# Mutations in an antibody Fv designed against ribosome-binding factor A

The target is ribosome-binding factor A from a candidate division Zixibacteria bacterium.

Target sequence: MKSFSRIDRLASQIKRTLSKLIINDPELPEGMIISITDVELTKDLRYGKVFYSVLGDDVMRDKASLYFEHQTKYLRMETASQIRVKFIPELKYLYDNSIERGQRINQLLDQIKHDRQQGTDQYSE

Starting Fv, numbered sequentially along each chain: VH: EVQLVESGGGLVQPGGSLRLSCAASGFTISSSIIHWVRQAPGKGLEWVARINTYIDDTRYADSVKGRFTISADTSKNTAYLQMNSLRAEDTAVYYCARIDTRDYYGYLTLDYWGQGTLVTVSS VL: DIQMTQSPSSLSASVGDRVTITCRASQDIGGSRLNNLAWYQQKPGKAPKLLIYWASYLQSGVPSRFSGSGSGTDFTLTISSLQPEDFATYYCQQSSSYPFTFGQGTKVEIK

The predicted pose of the binder on its target:
Amino acid sequence: MKSFSRIDRLASQIKRTLSKLIINDPELPEGMIISITDVELTKDLRYGKVFYSVLGDDVMRDKASLYFEHQTKYLRMETASQIRVKFIPELKYLYDNSIERGQRINQLLDQIKHDRQQGTDQYSE
Amino acid sequence: EVQLVESGGGLVQPGGSLRLSCAASGFTISSSIIHWVRQAPGKGLEWVARINTYIDDTRYADSVKGRFTISADTSKNTAYLQMNSLRAEDTAVYYCARIDTRDYYGYLTLDYWGQGTLVTVSS
Amino acid sequence: DIQMTQSPSSLSASVGDRVTITCRASQDIGGSRLNNLAWYQQKPGKAPKLLIYWASYLQSGVPSRFSGSGSGTDFTLTISSLQPEDFATYYCQQSSSYPFTFGQGTKVEIK
């Protein structure tokens, strides 16, 4: 059974399409780098959450939130147009902390590997 | 017309509490970032806090962290600054101000300010 | 934290004079193309009013005698021909990082 669901395929299409639209958007602030990290859709396809990260500090996160507030209607309409559907879900853009968590997890994993190489076992959860 | 109106200032003893309100009209605070900036009598401007209701995030100056809490009620289009454990050095006019989000480049400049509300912390 | 230092702290000038106020940041506050610096005017008993954003862009409704320049760490506000309504205190402010910080202010007084 391939990945399925129509919901999952649409989410993947939206993710790819948004990523291309954002990087090419002339309204994107200079020097801003936004990554779309995930798209989650409701079962009824009325709503979606778009998770993103932005390179930089809390100021850059504030700027990115303003960009999405300004551009949300444009991005939805252009995504629908490029996927060639009449409707896509109404999208809400949410900052994704998972890249920072992934970096922290990798640091912890490296420390566990070092400790095991020195004869120390770490318990696992 | 964009307006911000602060209220809730007054005289309070050291260690006391006050809650300031910033009522917005002519725009919605859910599409902006609201800042509090204070000015001690005869002194310059000091940034205090900001709330970004779009991403549900707050930031504070070190001088007020742990004592002040910024919040917002988007249904009332109002931001708040809860000030606890007040000290004499907190005496100031408190302004709320907004980031203009109508410019697609995402200014982080404060284009509209309220009239200010005076907080006096004195025995 | 980024310190913002204005010079002078005060000045006296006559109507028609050219006035220059400087602002120095303790570290580079420029982006690749835009500077994270604003200038505000404040009159006694009033809230600050935005004059200049991104170091050199004039806010709507601000007279063209005001101009801003500079980049990186050194910035200048210029009033080309001082008018009676320009006697006020001027503040620079950086928006490159939190906490946002202001210069200490420059009071422009009538001579």

Every structure and reported effect comes from computational prediction rather than measurement.

## Round 1: VH N52K

With VH N52K, predicted affinity falls sharply. In the starting design, Asn52 in CDR-H2 hydrogen bonds to Asp62 and Ser65 on a target helix. The lysine variant has no reliable pose. Although lysine complements the aspartate's charge, it is probably too long to reproduce the close bonding of a short amide.

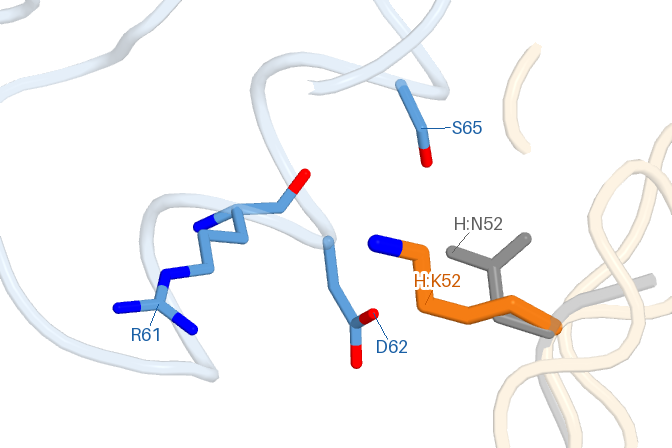
VH N52K laid onto the starting pose near target Arg61, Asp62 and Ser65, with the old side chain gray, the new one orange and target residues blue. These views use one predicted model apiece and draw its polar contacts as dashes; the text counts only contacts that most of the models share.

## Round 2: VH Y54P

The VH Y54P variant is predicted to bind better and becomes the best design so far. Tyr54 in CDR-H2 lies against target Ser65 and Glu69, and proline keeps only the Glu69 contact. Elsewhere, VH Ile55 now meets target Arg61, and VH Tyr104 gains a hydrogen bond to target His70. Proline restricts the backbone and may hold the loop in a favorable shape.

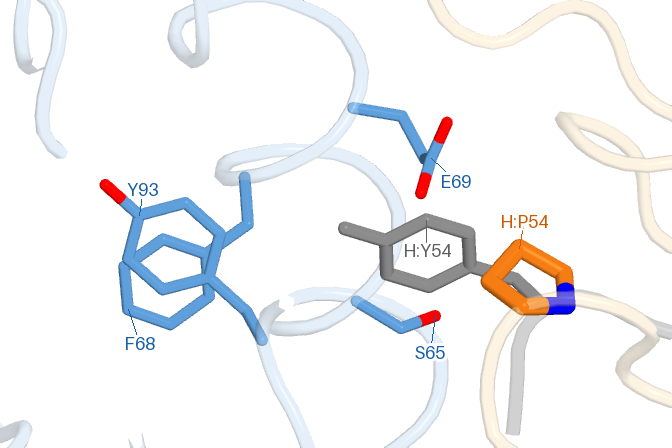
VH Y54P beside target Ser65, Phe68, Glu69 and Tyr93.

## Round 3: VH L108Y

VH L108Y causes a large decrease in predicted affinity. Leu108 in CDR-H3 rests against target Val59 and Asp62, whereas the tyrosine variant cannot be placed with confidence. The space along this helix may suit a compact aliphatic group better than a long aromatic one.

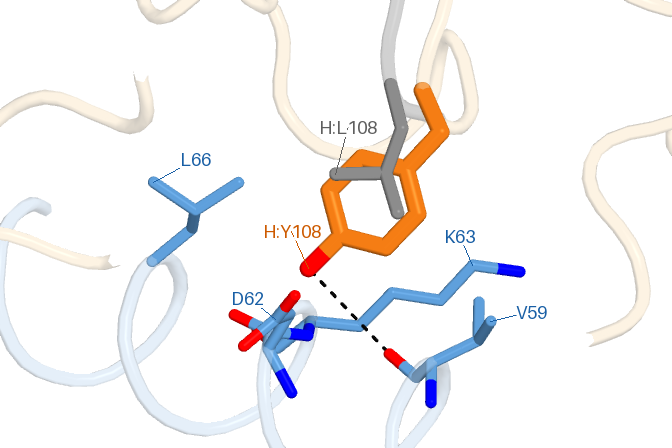
VH L108Y with target Val59, Asp62, Lys63 and Leu66.

## Round 4: VH R50I

The design carrying VH R50I ranks far lower. Arg50 in CDR-H2 forms a salt bridge with target Asp62, which the uncharged isoleucine hardly reaches. VH Arg59 takes up a bridge to Asp62 but also comes near the like-charged target Arg61. VH Tyr104, VH Leu108 and VL Arg33 lose contacts too, suggesting that the original bridge helps position the whole Fv.

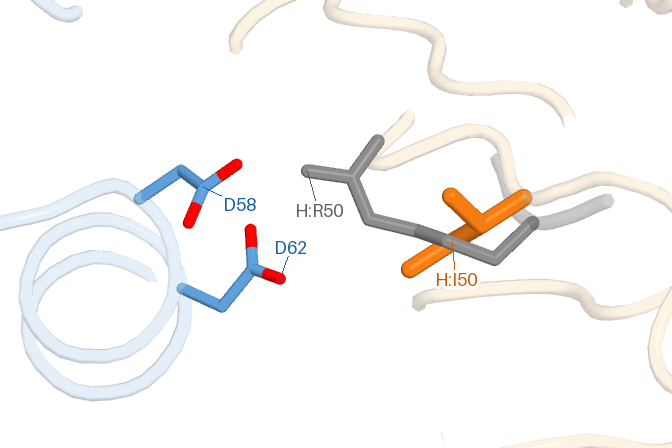
VH R50I near target Asp58 and Asp62.

## Round 5: VL Y98P

Predicted affinity drops steeply with VL Y98P. Tyr98 in CDR-L3 covers target Asp58 and Val59 and hydrogen bonds to Asp62. No dependable pose emerges with proline, which lacks both the aromatic surface and the hydroxyl that probably anchor this loop.

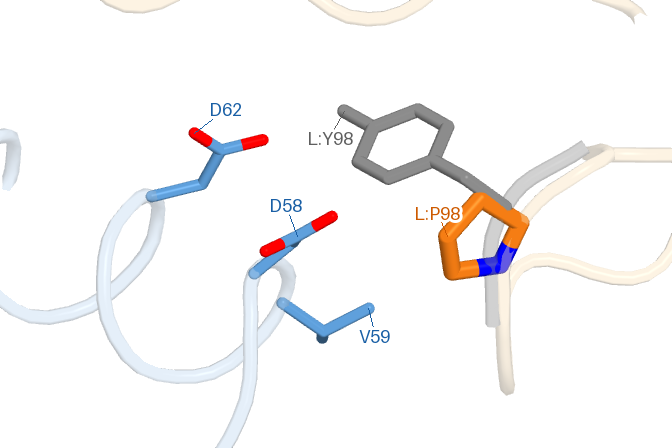
VL Y98P facing target Asp58, Val59 and Asp62.

## Round 6: VH I55Q

VH I55Q increases predicted affinity and joins Y54P in the best design so far. Ile55 in CDR-H2 makes packing contacts with target Arg61 and Tyr95. Glutamine instead hydrogen bonds to target Tyr52 and the backbone of Tyr93 and Tyr95, while lying against Leu94. Its amide can both donate and accept hydrogen bonds, which likely suits the exposed backbone of this strand. VH Arg59 also gains packing against target Asp58, while VH Asp57 loses a salt bridge to target Arg61.

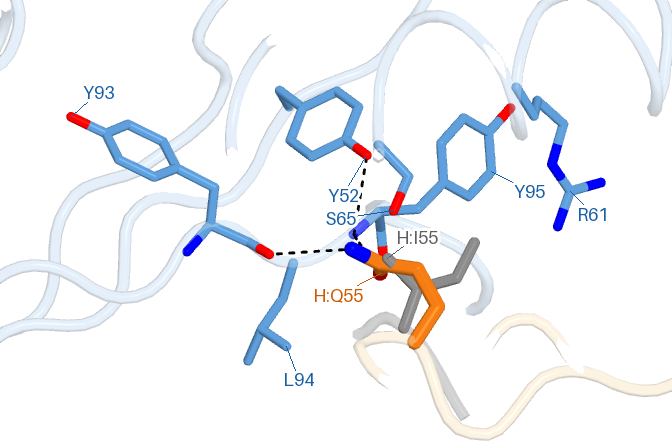
VH I55Q among target Tyr52, Arg61, Ser65, Tyr93, Leu94 and Tyr95.

## Round 7: VL Y98T

With VL Y98T, the Fv is predicted to bind much worse. Tyr98 now packs against target Asp58, Val59 and Asp62 and retains its hydrogen bond to Asp62. Threonine only grazes Asp58. A hydroxyl on so short a side chain apparently cannot reach the same partner.

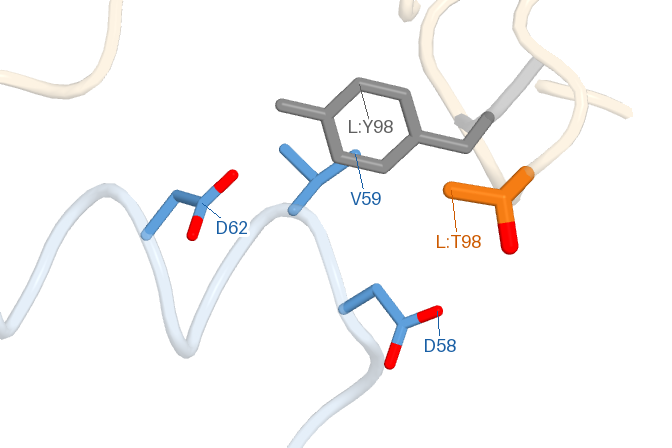
VL Y98T alongside target Asp58, Val59 and Asp62.

## Round 8: VL Y98F

VL Y98F ranks lower than the best design so far. Phenylalanine preserves the packing against target Asp58 and Val59 but loses the hydrogen bond and packing with Asp62. The penalty is smaller than for proline or threonine, suggesting that the ring and its hydroxyl each contribute.

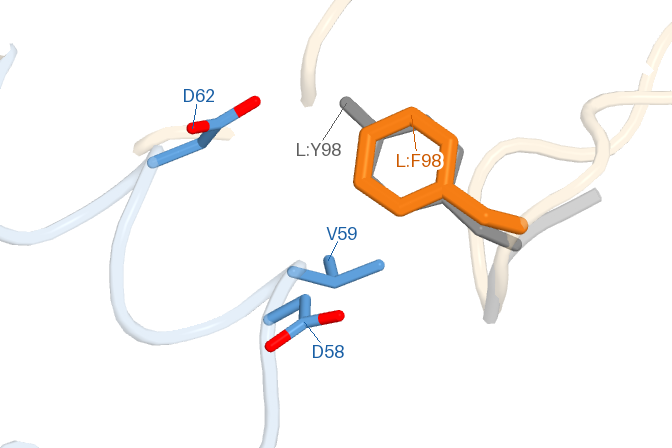
VL Y98F with target Asp58, Val59 and Asp62.

## Round 9: VH Y105W+L108N

Predicted affinity decreases greatly with VH Y105W+L108N. In CDR-H3, Tyr105 contacts target Pro29, and Leu108 contacts target Val59 and Lys63. The double mutant's pose is uncertain. One mutation enlarges a ring and the other makes a hydrophobic side chain polar, but this round cannot separate their effects.

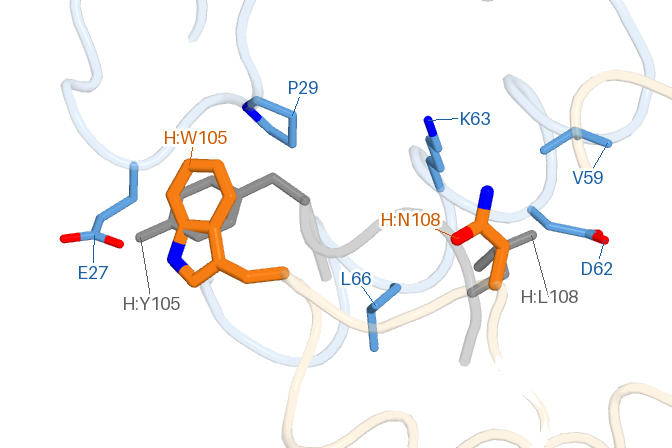
VH Y105W+L108N near target Glu27, Pro29, Val59, Asp62, Lys63 and Leu66.

## Round 10: VH Y104S

VH Y104S leaves predicted affinity essentially unchanged and is not kept. Tyr104 in CDR-H3 hydrogen bonds to the side chain and backbone of target Glu27 and packs against Glu27, Pro29, Leu66, Tyr67 and His70. Serine retains the Glu27 and His70 interactions. VL Asn36 gains a hydrogen bond to target Lys63, while VH Asp103 approaches the like-charged Glu27. The ring's wider packing seems dispensable.

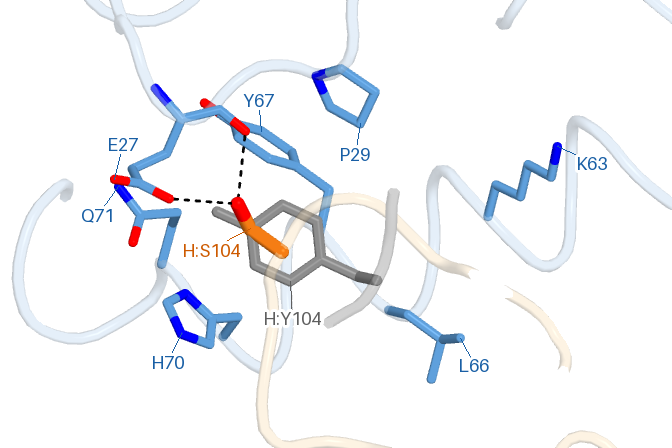
VH Y104S with target Glu27, Pro29, Lys63, Leu66, Tyr67, His70 and Gln71.

## Round 11: VH Y105W

On its own, VH Y105W ranks about level with the best design so far and is not adopted. Tryptophan sits against target Pro29 as tyrosine does. VL Asn36 gains the hydrogen bond to target Lys63, while VH Tyr104 loses one to target Glu27, along with packing against Leu66 and Tyr67. This tolerance points to L108N, alone or in combination, as the likely cause of the drop in round 9.

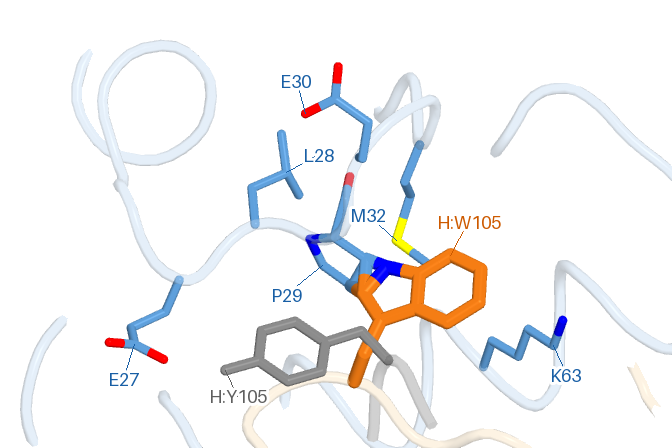
VH Y105W beside target Glu27, Leu28, Pro29, Glu30, Met32 and Lys63.

## Round 12: VL S32N

VL S32N makes little difference to predicted affinity and is not carried forward. Ser32 in CDR-L1 only brushes target Glu30, and asparagine brushes Glu30 and Gly31, so the position appears peripheral. VH Tyr104 again loses its packing against target Leu66 and Tyr67.

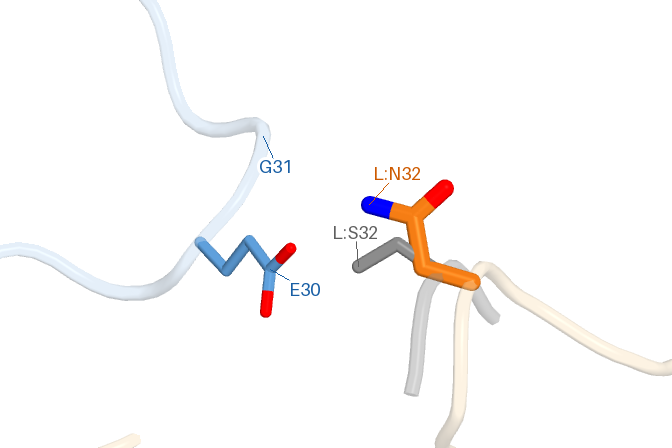
VL S32N next to target Glu30 and Gly31.

## Round 13: VH R59K+I99V

Predicted affinity rises with VH R59K+I99V, and both mutations enter the best design so far. Lys59 in CDR-H2 keeps arginine's packing and salt bridge with target Asp58. Val99 in CDR-H3, like isoleucine, makes only marginal contact with target Leu66. VH Tyr104 loses a hydrogen bond to target Glu27 and its packing against Leu66 and Tyr67. These contacts do not explain the gain, and neither mutation can be credited alone.

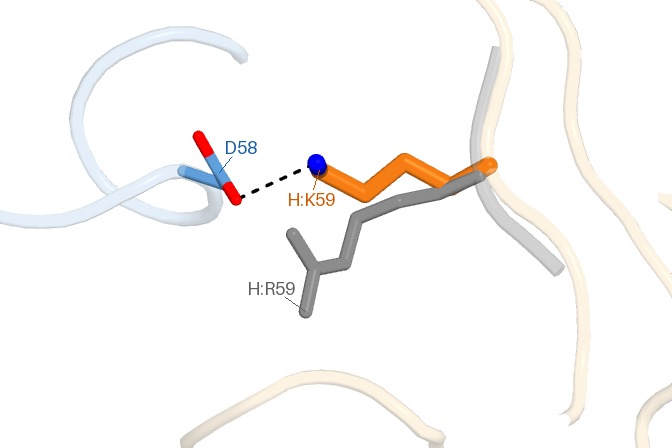
VH R59K beside target Asp58.

## Round 14: VL N36Y

The VL N36Y variant is predicted to bind far worse. Asn36 in CDR-L1 hydrogen bonds to target Lys63. With tyrosine, the Fv adopts a different pose, in which the new residue lies against target His70 and hydrogen bonds to Gln71. The ring may be too bulky for the original arrangement.

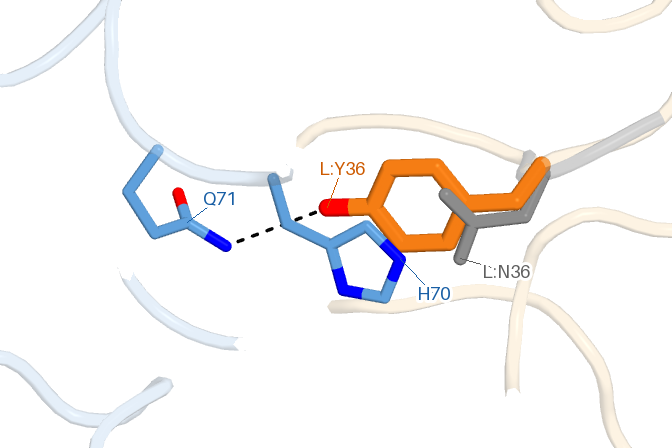
VL N36Y near target His70 and Gln71, with the previous binder laid onto the new pose.

## Round 15: VH N52I+Y104E

VH N52I+Y104E ranks much lower. Beforehand, Asn52 hydrogen bonds to target Asp62 and Ser65, while Tyr104 has no stable target contact. The variant yields no trustworthy pose. Isoleucine cannot make those side-chain bonds, a plausible cause given round 1, but glutamate could also be repelled by target Glu27.

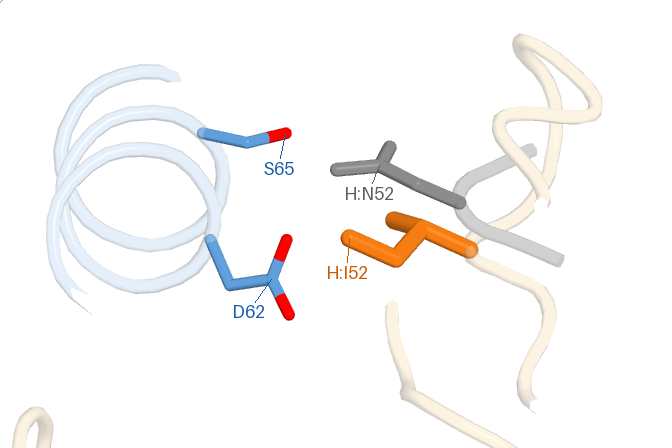
VH N52I with target Asp62 and Ser65.

## The final design

The best design overall carries VH Y54P+I55Q+R59K+I99V and an unchanged VL. It has a confidently modelled interface and is predicted to bind far better than the starting Fv.

Final sequence: VH: EVQLVESGGGLVQPGGSLRLSCAASGFTISSSIIHWVRQAPGKGLEWVARINTPQDDTKYADSVKGRFTISADTSKNTAYLQMNSLRAEDTAVYYCARVDTRDYYGYLTLDYWGQGTLVTVSS VL: DIQMTQSPSSLSASVGDRVTITCRASQDIGGSRLNNLAWYQQKPGKAPKLLIYWASYLQSGVPSRFSGSGSGTDFTLTISSLQPEDFATYYCQQSSSYPFTFGQGTKVEIK

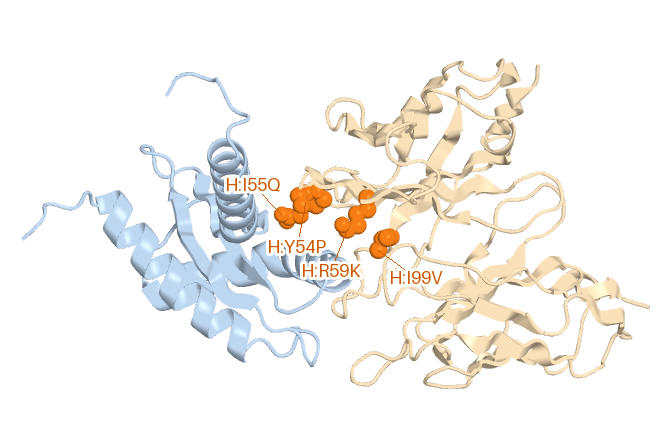
The final complex, with the target pale blue, the binder pale orange and side chains that differ from the start as orange spheres.

## What the target favors

The predictions favor an interface centered on target Asp62, with a salt bridge from VH Arg50 and hydrogen bonds from a short amide at VH 52 and a tyrosine at VL 98. Along the same helix, they favor leucine at VH 108 against target Val59 and a small polar residue at VL 36 for target Lys63. Positive charges at VH 59 and VL 33 pair with target Asp58 and Glu30, although neither charge is removed in any round.

In CDR-H2, predicted affinity benefits from proline at VH 54, beside target Glu69, and glutamine at VH 55, bonding to the target strand from Tyr93 to Tyr95. VH 104, VH 105 and VL 32 tolerate the single mutations tried, without gain. The changes to avoid are those that remove the charge or hydrogen bonds around target Asp62, shorten VL Tyr98, make VH 108 bulky or probably polar, or put a large ring at VL 36.